# Fitting a nanobody to a bacterial isochorismatase-like protein

The site on this bacterial isochorismatase-like domain-containing protein posed a mixed chemical problem. Its helices and loops presented flexible methionines and other greasy side chains alongside exposed backbone and charges of both signs. A binder had to cover the nonpolar surface without leaving polar groups buried and unpaired. All structures and binding effects described here were computed, and none were measured.

Target sequence: MGELQLDMNKTAVMAMDFQKAIVTGVSMAQERGVVRKAKVVLDAARKAGLPVVHVVLQFREGHPEVSPRNQMFSILKQMGMFVAGRDEAKIDESLGPLKGDIIVTRPRVSAFYNSDLSSILNARGVDTVVLMGISTNWVVEGTARHAADADYRVIVLEDCCAGITQEAHDASVANILSQIAEVSTSEVFLAALC

Starting nanobody: DVQLQESGGGLVQAGGSLRLSCAASGSFHNLLNMGWWRQAPGKEREFVARIDTGGETYLADSVKGRFTISIDSAENTLALQMNRLKPEDTAVYYCFAFSYLIYWGQGTQVTVSS

Modelled complex:
């Protein structure tokens, strides 16, 4: 399966957690050049008229979105991490956002959970989501699972993703994403935009 | 994996100062943040200070104005300067690194006598 067929009227591209602290703090992302590859994909998607959605992890000052019962997110609150407007939370400047791009804030692992993503995708008639992001085994997998449960066609551009480690990335792709999504590459996606 | 080794703990009189150091070894990647947590006897571990990848520092309210955090990225070391120490600062201090998971050092004891 070397070719990908897309309905340009029903497909959106999602760049998830390409935020400055995450991009610089995840060595696999640097080693694979995922930001550079994501830029090529987003530029082509915009030219083709596909919606571009940036998904970001961020919180209001004081983290009112965070429950002390949540193990992972309560640590972020205690440390005061990812407050909106701080440099660590900003999208990598090479990716945008550009005019027309959409920004979705996620308070949990999935881009869909307690966000306006579903409303945005539905308003645009989207039934197919193309996922890229950091980390493969967290926001990408979590979002892919949610999208699959919601009957979206899910495409993951594996070469535009990075896990916490290579091992975590490979396990997520092999064990989960390959079961619920079409695992593809930036090169194949670009070719589909003809 | 990041391996973290603390040093600089000890016994000090109230009002005194200590400087803790943390050396990072092994694979020094996946570091969104580095910092310090502490655990006092009979209490849960609590956040003390961190420094992000942009060099911005964040301190818990209980230590603001008394503690300073810094990092030497060339030597992969993290320092916590603790001034005007109080008996309530007595705890095991843990170095940590955050990359979606928290990596902990073994801890170093700080004891502040009255």
């Amino acid at each position: 399966m070397g070719e990908l067929q897309l309905d340009m009227n029903k497909t959106a591209v999602m760049a998830m957690d390409f935020q400055k602290a995450i991009v610089t703090g995840v060595s696999m992302a640097q080693e694979r050049g995922v930001v550079r590859k994501a830029k090529v994909v987003l530029d082509a998607a915009r030219k083709a008229g596909l919606p571009v959605v940036h998904v970001v992890l961020q919180f209001r000052e004081g983290h009112p979105e965070v429950s002390p019962r949540n193990q992972m997110f309560s640590i972020l609150k205690q440390m005061g991490m990812f407050v909106a407007g701080r440099d660590e939370a900003k999208i990598d400047e090479s990716l945008g956002p550009l005019k027309g791009d959409i920004i979705v804030t996620r308070p949990r692992v999935s881009a869909f959970y307690n966000s306006d993503l579903s409303s945005i995708l539905n308003a645009r008639g989207v039934d197919t989501v193309v996922l890229m992001g950091i980390s493969t085994n967290w926001v990408v997998e979590g979002t892919a699972r949610h999208a699959a449960d919601a009957d979206y066609r899910v495409i993951v551009l594996e070469d535009c993703c990075a896990g916490i480690t290579q091992e975590a990335h490979d396990a997520s792709v092999a064990n989960i994403l390959s079961q619920i999504a079409e695992v593809s590459t930036s090169e194949v996606f670009l070719a589909a935009l003809c | 994996d990041v391996q973290l080794q603390e040093s600089g703990g000890g016994l000090v009189q109230a009002g005194g100062s200590l400087r803790l150091s943390c050396a990072a070894s092994g694979s020094f990647h996946n570091l969104l943040n580095m910092g310090w947590w502490r655990q006092a006897p009979g209490k849960e571990r609590e956040f003390v200070a961190r420094i992000d990848t942009g060099g911005e520092t964040y301190l818990a309210d209980s230590v603001k104005g008394r503690f300073t955090i810094s990092i030497d990225s060339a030597e992969n070391t993290l320092a916590l300067q603790m001034n005007r120490l109080k008996p309530e600062d007595t705890a095991v201090y843990y170095c940590f690194a955050f990359s979606y998971l928290i990596y902990w050092g073994q801890g170093t004891q700080v004891t502040v006598s009255s």

Numbering runs sequentially along each chain rather than by an antibody scheme, and all edits were in the binder.

In the starting model, the binder's Trp37, Phe47, Arg50, Phe96 and Phe98 gathered around the target's Gln78 to Met81 stretch. CDR1 lay by target Gly25, while Tyr100 of CDR3 reached toward target Ile164. This design was the first lead.

## R50S and F98V

My guess from the modelling was that R50S with F98V greatly weakened binding. In the current lead, Arg50 of CDR2 hydrogen-bonded to the backbone of target Met79 and Gly80, lay against Met79 and Met81, and formed a salt bridge with Glu88, despite the nearby positive Arg86. Phe98 in CDR3 also covered target Met81. The mutant could not be placed reliably. Both replacements were probably too short for these jobs, though their effects could not be separated.

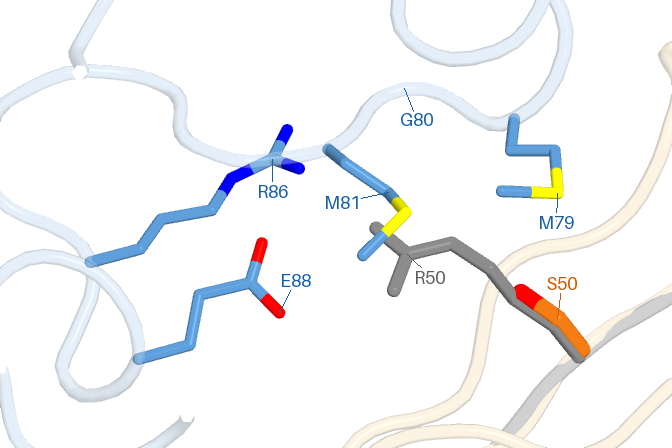
R50S, laid onto the earlier pose near target Met79, Gly80, Met81 and Glu88, with the old side chain gray, the new one orange and target residues blue. These views use one predicted model apiece and draw its polar contacts as dashes; the text follows the consensus of the predictions, so the two can differ.

## N33D and Y100D

With N33D and Y100D, affinity was estimated to be far below that of the current lead. Asn33 in CDR1 had only grazed target Met81 and Glu88. Tyr100 had rested against target Ile22, Ser135 and Ile164 and hydrogen-bonded to the backbone of Ile134. No dependable pose emerged. One new carboxylate would have faced a largely nonpolar patch and the other a glutamate, so either could have been costly.

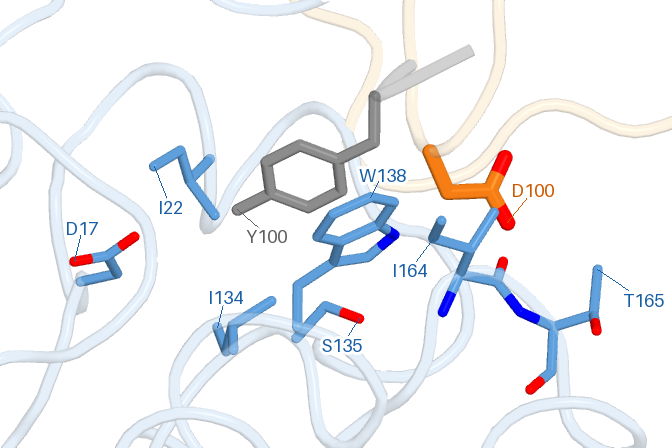
Y100D, laid onto the earlier pose near target Ile22, Ile134, Ser135 and Ile164.

## R50L, Y58E and F98N

R50L, Y58E and F98N together seemed to diminish predicted affinity sharply, and the mutant's position on the target was uncertain. Leucine could not reproduce Arg50's polar bonds, and asparagine offered target Met81 little nonpolar surface. Tyr58 in CDR2 had lain against target Arg86. A glutamate might in principle pair with that arginine, but nothing here showed that it did.

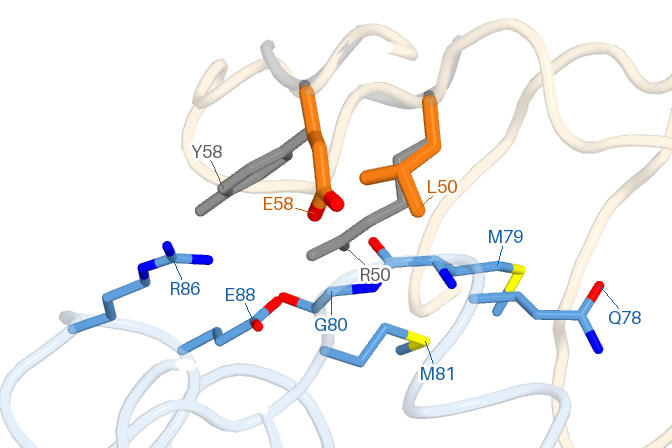
R50L and Y58E, laid onto the earlier pose near target Met79, Met81, Arg86 and Glu88.

## R50Y and T53S

With R50Y and T53S, modelled engagement with the target likely faded a great deal. Tyr50 touched target Met81 but lacked the arginine's backbone bonds and salt bridge. In CDR2, Thr53 had skimmed target Ala21 and Thr24, whereas Ser53 met Lys20 and hydrogen-bonded to Asp87. The binder's Ser99 and Trp104 gained contacts with target Gly25 and Met79, respectively, while framework Phe47 left Gln78 and Met79. The binder had apparently shifted into a less favorable position.

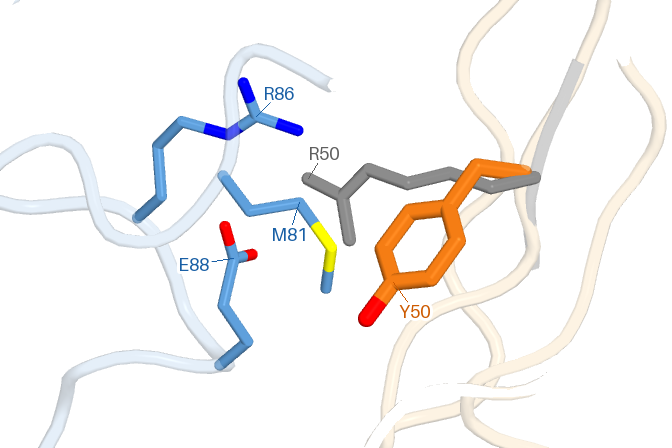
R50Y near target Met81, Arg86 and Glu88, with the old binder laid onto the new pose.

## R50L and F96L

R50L with F96L appeared to impair predicted binding severely. Phe96 in CDR3 had pressed against target Met79, and no trustworthy placement was found for the mutant. Both leucines offered nonpolar surface, which suggested that greasiness alone could not replace the arginine's polar bonds, the ring's broad face, or both.

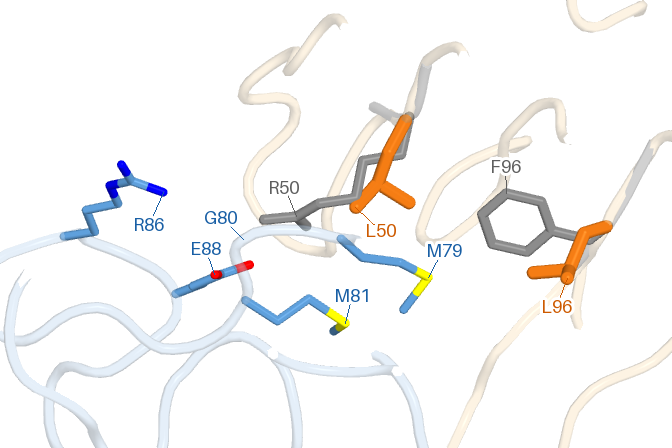
R50L and F96L, laid onto the earlier pose near target Met79, Gly80, Met81 and Glu88.

## N33H and F98I

From the prediction, my guess was that N33H with F98I weakened binding substantially. The pose became uncertain even with Arg50 retained. Both positions had bordered target Met81. Branched isoleucine may have covered that methionine less well than a flat ring, or histidine may have crowded a spot that asparagine only brushed.

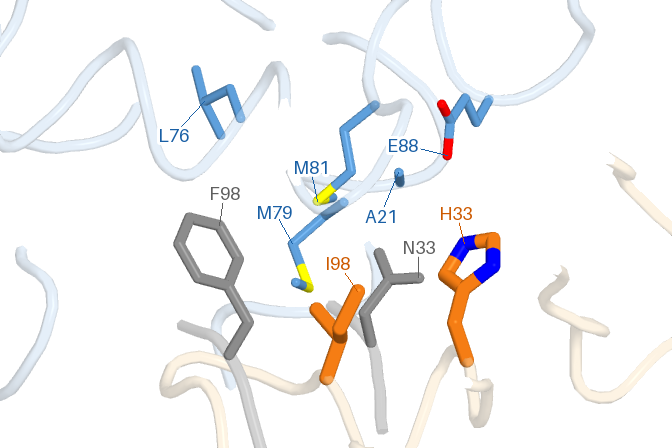
F98I and N33H near target Leu76, Met79, Met81 and Glu88.

## R50Y

The R50Y mutant's affinity was estimated to be lower than that of the current lead. Tyr50 lay against target Met81 and Glu88, without the salt bridge or the bonds to the Met79 and Gly80 backbone. Binder Asn33 gained contact with target Ala21, and Thr53 bonded to target Asp87, but binder Asp52 also came near that like charge and Phe47 lost target Gln78. This single edit showed arginine to be preferred over tyrosine, probably because it served both the backbone and the glutamate.

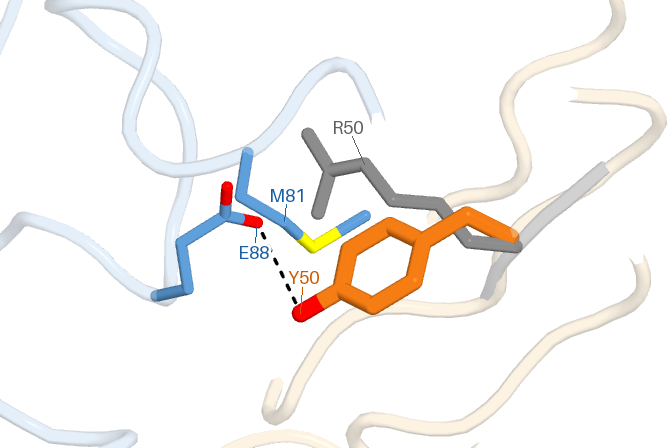
R50Y near target Met81 and Glu88, with the old binder laid onto the new pose.

## L31F and I102M

L31F with I102M seemed to enhance predicted affinity, and this mutant became the current lead. Position 31 in CDR1 only brushed target Gly25 before and after, and Met102 in CDR3 lay against target Ile75 as isoleucine had. A flexible methionine may have fitted the helix better, but the contacts did not explain the gain.

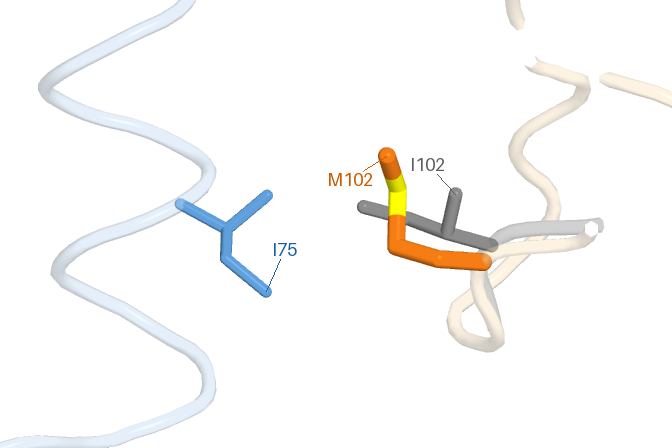
I102M beside target Ile75.

## L32I

With L32I, computed engagement likely intensified, and the edit was carried forward. Leu32 in CDR1 had contacted target Ile22 and Gly25 in the current lead, whereas Ile32 kept only Gly25. The gain therefore did not come from reaching more residues. Branching closer to the backbone may have suited the loop's shape or the helix surface at that glycine.

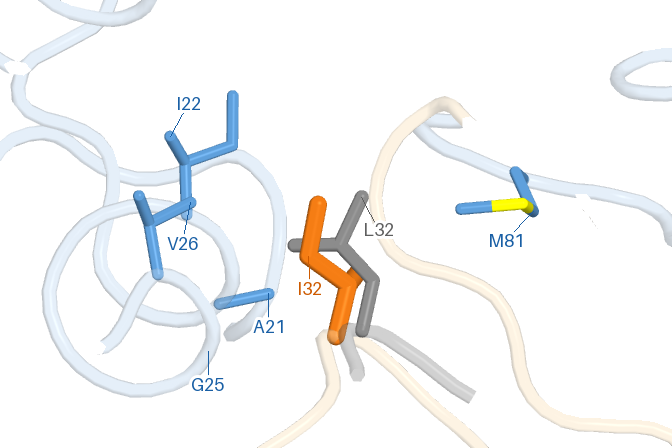
L32I among target Ala21, Ile22, Gly25 and Val26.

## N30T, R50Q and Y100F

N30T, R50Q and Y100F together appeared to impair modelled binding greatly. Thr30 in CDR1 loosened the contact Asn30 had made with target Gly25. Gln50 kept a bond to the target's Met79 backbone but lost Gly80 and the Glu88 salt bridge. Tyr100 had by now settled against target Ser135, Trp138 and Ile164, while Phe100, lacking the hydroxyl, met Ile22, Val26, Phe82 and Ile164. Binder Phe47 again left target Gln78 and Met79. The lost charge at position 50 was a plausible cause, though not an isolated one.

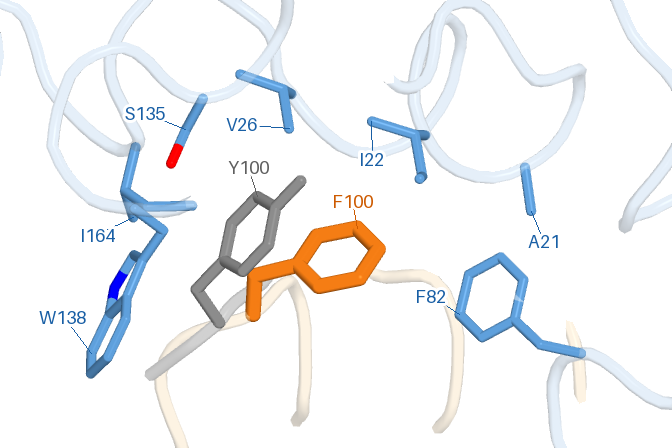
Y100F among target Ile22, Val26, Phe82, Ser135, Trp138 and Ile164.

## T53S, F98W and L101R

My guess from the models was that T53S, F98W and L101R together strengthened binding, and the mutant became the current lead. Ser53 kept the threonine's contact and hydrogen bond with target Thr24 and added a bond to the Ala21 backbone. Phe98 had covered target Met79 and Met81, while the larger Trp98 spanned Leu76 and Met81. Arg101 in CDR3 gave up the leucine's contact with target Ile164, and binder Ile32 gained Ala21.

The new bond or the broader ring could have been responsible. T53S had earlier accompanied a large predicted loss, but alongside R50Y and with different target partners.

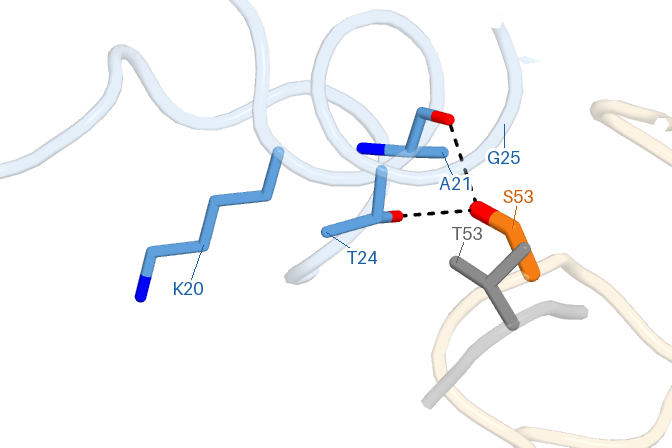
T53S near target Lys20, Ala21, Thr24 and Gly25.

## H29D, N33D and Y100G

The affinity of the H29D, N33D and Y100G mutant was estimated to fall below that of the current lead. Position 29 in CDR1 stayed at the fringe, near target Gly25. Asp33 contacted target Met81 but put a negative charge near Glu88. Gly100 only skimmed target Met72, Trp138 and Ile164, giving up the ring's close contacts with Ser135, Trp138 and Ile164. Repulsion and lost surface were both reasonable explanations.

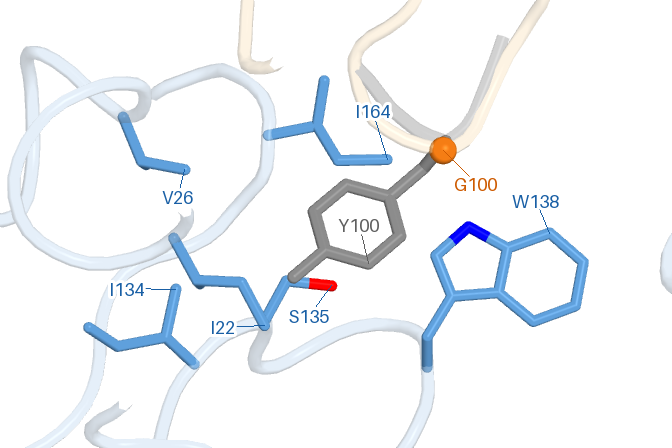
Y100G near target Ser135, Trp138 and Ile164.

## M34K and S99N

M34K with S99N seemed to raise predicted affinity, and both edits entered the current lead. Position 34 in CDR1 had no lasting target contact with either side chain. Asn99 in CDR3 grazed target Gly25 and Ile164, as serine had, and also Val26. Binder Asn30 gained contact with target Ser27. A subtle loop adjustment was possible, but these contacts gave no clear explanation.

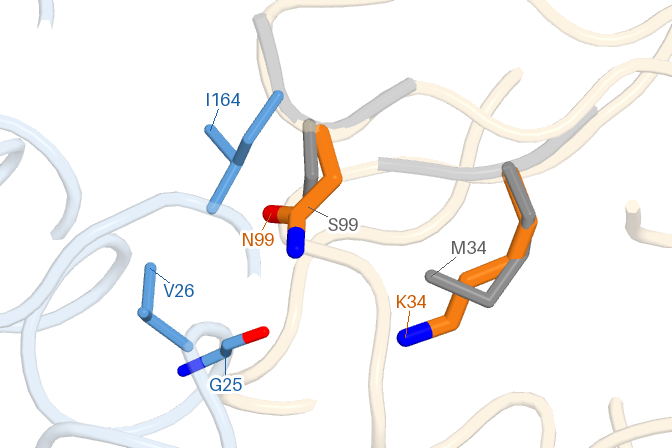
S99N and M34K, shown with target Gly25, Val26 and Ile164.

## N30R

With N30R, modelled engagement likely remained steady, and the current lead was kept. Arg30 lay against target Ser27 as asparagine had. Binder Arg101 gained contact with target Ile164, but Phe31 lost a backbone-to-backbone hydrogen bond that the current lead made with target Gly25. These changes may have offset each other.

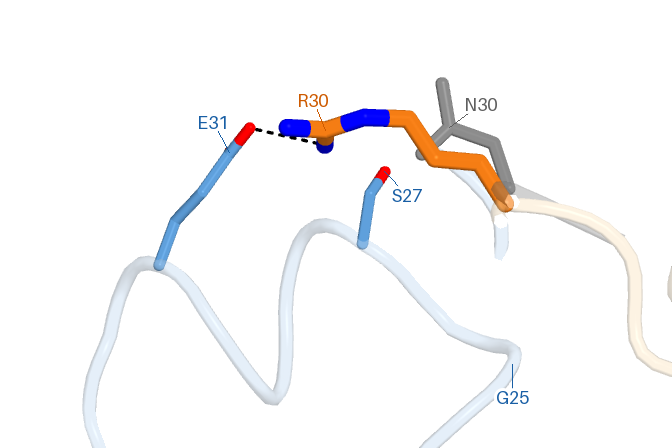
N30R near target Gly25, Ser27 and Glu31.

## F31L and R50Y

F31L with R50Y appeared to impair predicted binding heavily. Leu31 lacked Phe31's backbone bond to target Gly25. Tyr50 touched target Met81 and hydrogen-bonded to Arg86 and Glu88, but the salt bridge and the bonds to Met79 and Gly80 were gone. The binder's Asn33 and Asp52 newly engaged target Glu88, and Ser53 bonded to the Gly25 backbone. Meanwhile, binder Asn30, Phe47 and Trp98 lost target Ser27, Gln78 and Met79, respectively. The new polar contacts apparently could not replace the original arrangement.

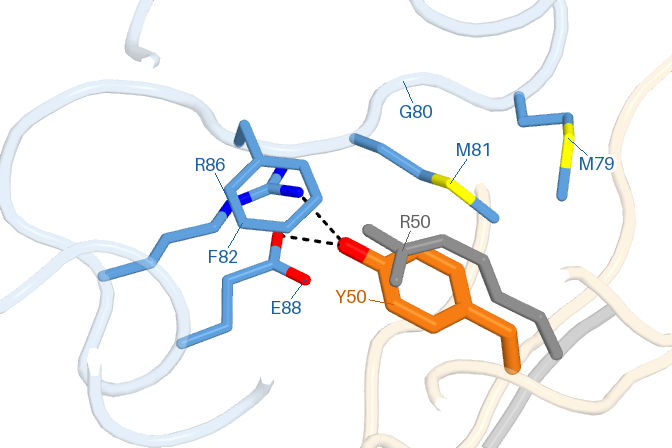
R50Y among target Met79, Gly80, Met81, Arg86 and Glu88.

## H29D, N33S and M102L

For H29D, N33S and M102L together, my guess from the modelling was that binding stayed about the same, and the edits were not carried forward. Asp29 brushed target Thr24 and Gly25 as histidine had. Ser33 preserved the contact with target Met81 without adding a charge near Glu88. Leu102 lay against target Ile75, whereas Met102 had by then been resting on Met79. These positions seemed tolerant, although opposing effects could have cancelled.

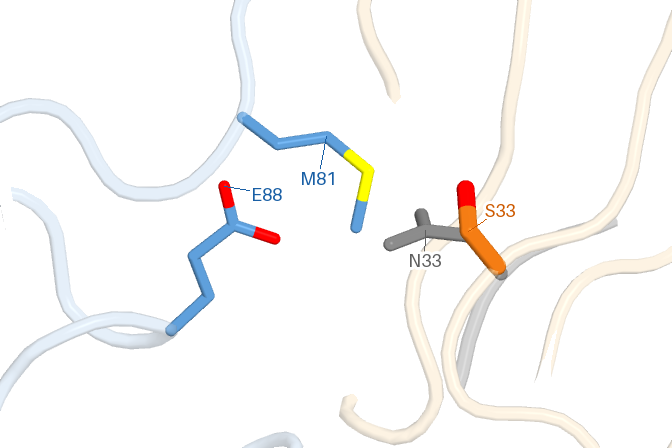
N33S beside target Met81 and Glu88.

## The final design

The best design overall was the lead reached with M34K and S99N, which also carried L31F, L32I, T53S, F98W, L101R and I102M. Its predicted binding was far better than that of the starting nanobody, and its interface was modelled with confidence.

Final sequence: DVQLQESGGGLVQAGGSLRLSCAASGSFHNFINKGWWRQAPGKEREFVARIDSGGETYLADSVKGRFTISIDSAENTLALQMNRLKPEDTAVYYCFAWNYRMYWGQGTQVTVSS

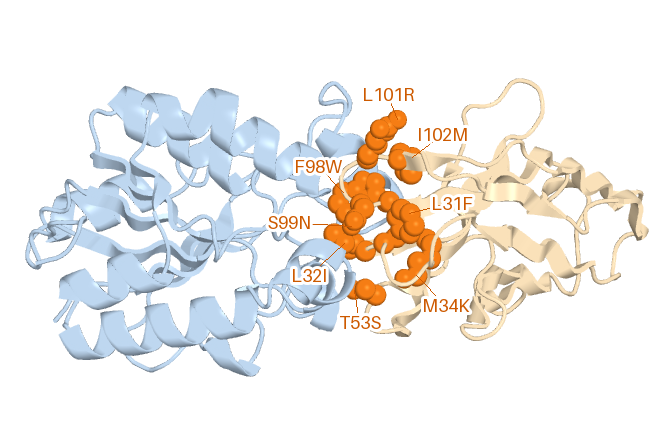
The final complex, with the target pale blue, the binder pale orange and side chains that differ from the start as orange spheres.

## What this target wants from a binder

The predictions favored arginine at binder position 50, bonding to the target's Met79 and Gly80 backbone and pairing with Glu88. Every mutant that replaced it fared worse, although only tyrosine was tried alone. Around it, they favored aromatic cover for the target's methionines: Trp37, Phe47 and Phe96 on Met79, and Trp98 across Leu76, Met79 and Met81. Position 102 accepted aliphatic side chains near target Ile75 and Met79.

Along the target's Ala21 to Ser27 stretch, the preferred design used branched Ile32, a backbone bond from Phe31 and a small hydroxyl at Ser53. It kept Tyr100 against target Ser135, Trp138 and Ile164. Among the retained edits, only L32I was shown to help the prediction on its own.

The predictions argued against losing Arg50 and, less firmly because those edits came in groups, against removing the rings at binder positions 96 and 98, replacing Tyr100, or putting an acid at position 33 beside target Glu88. Binder positions 29 and 30 looked more forgiving.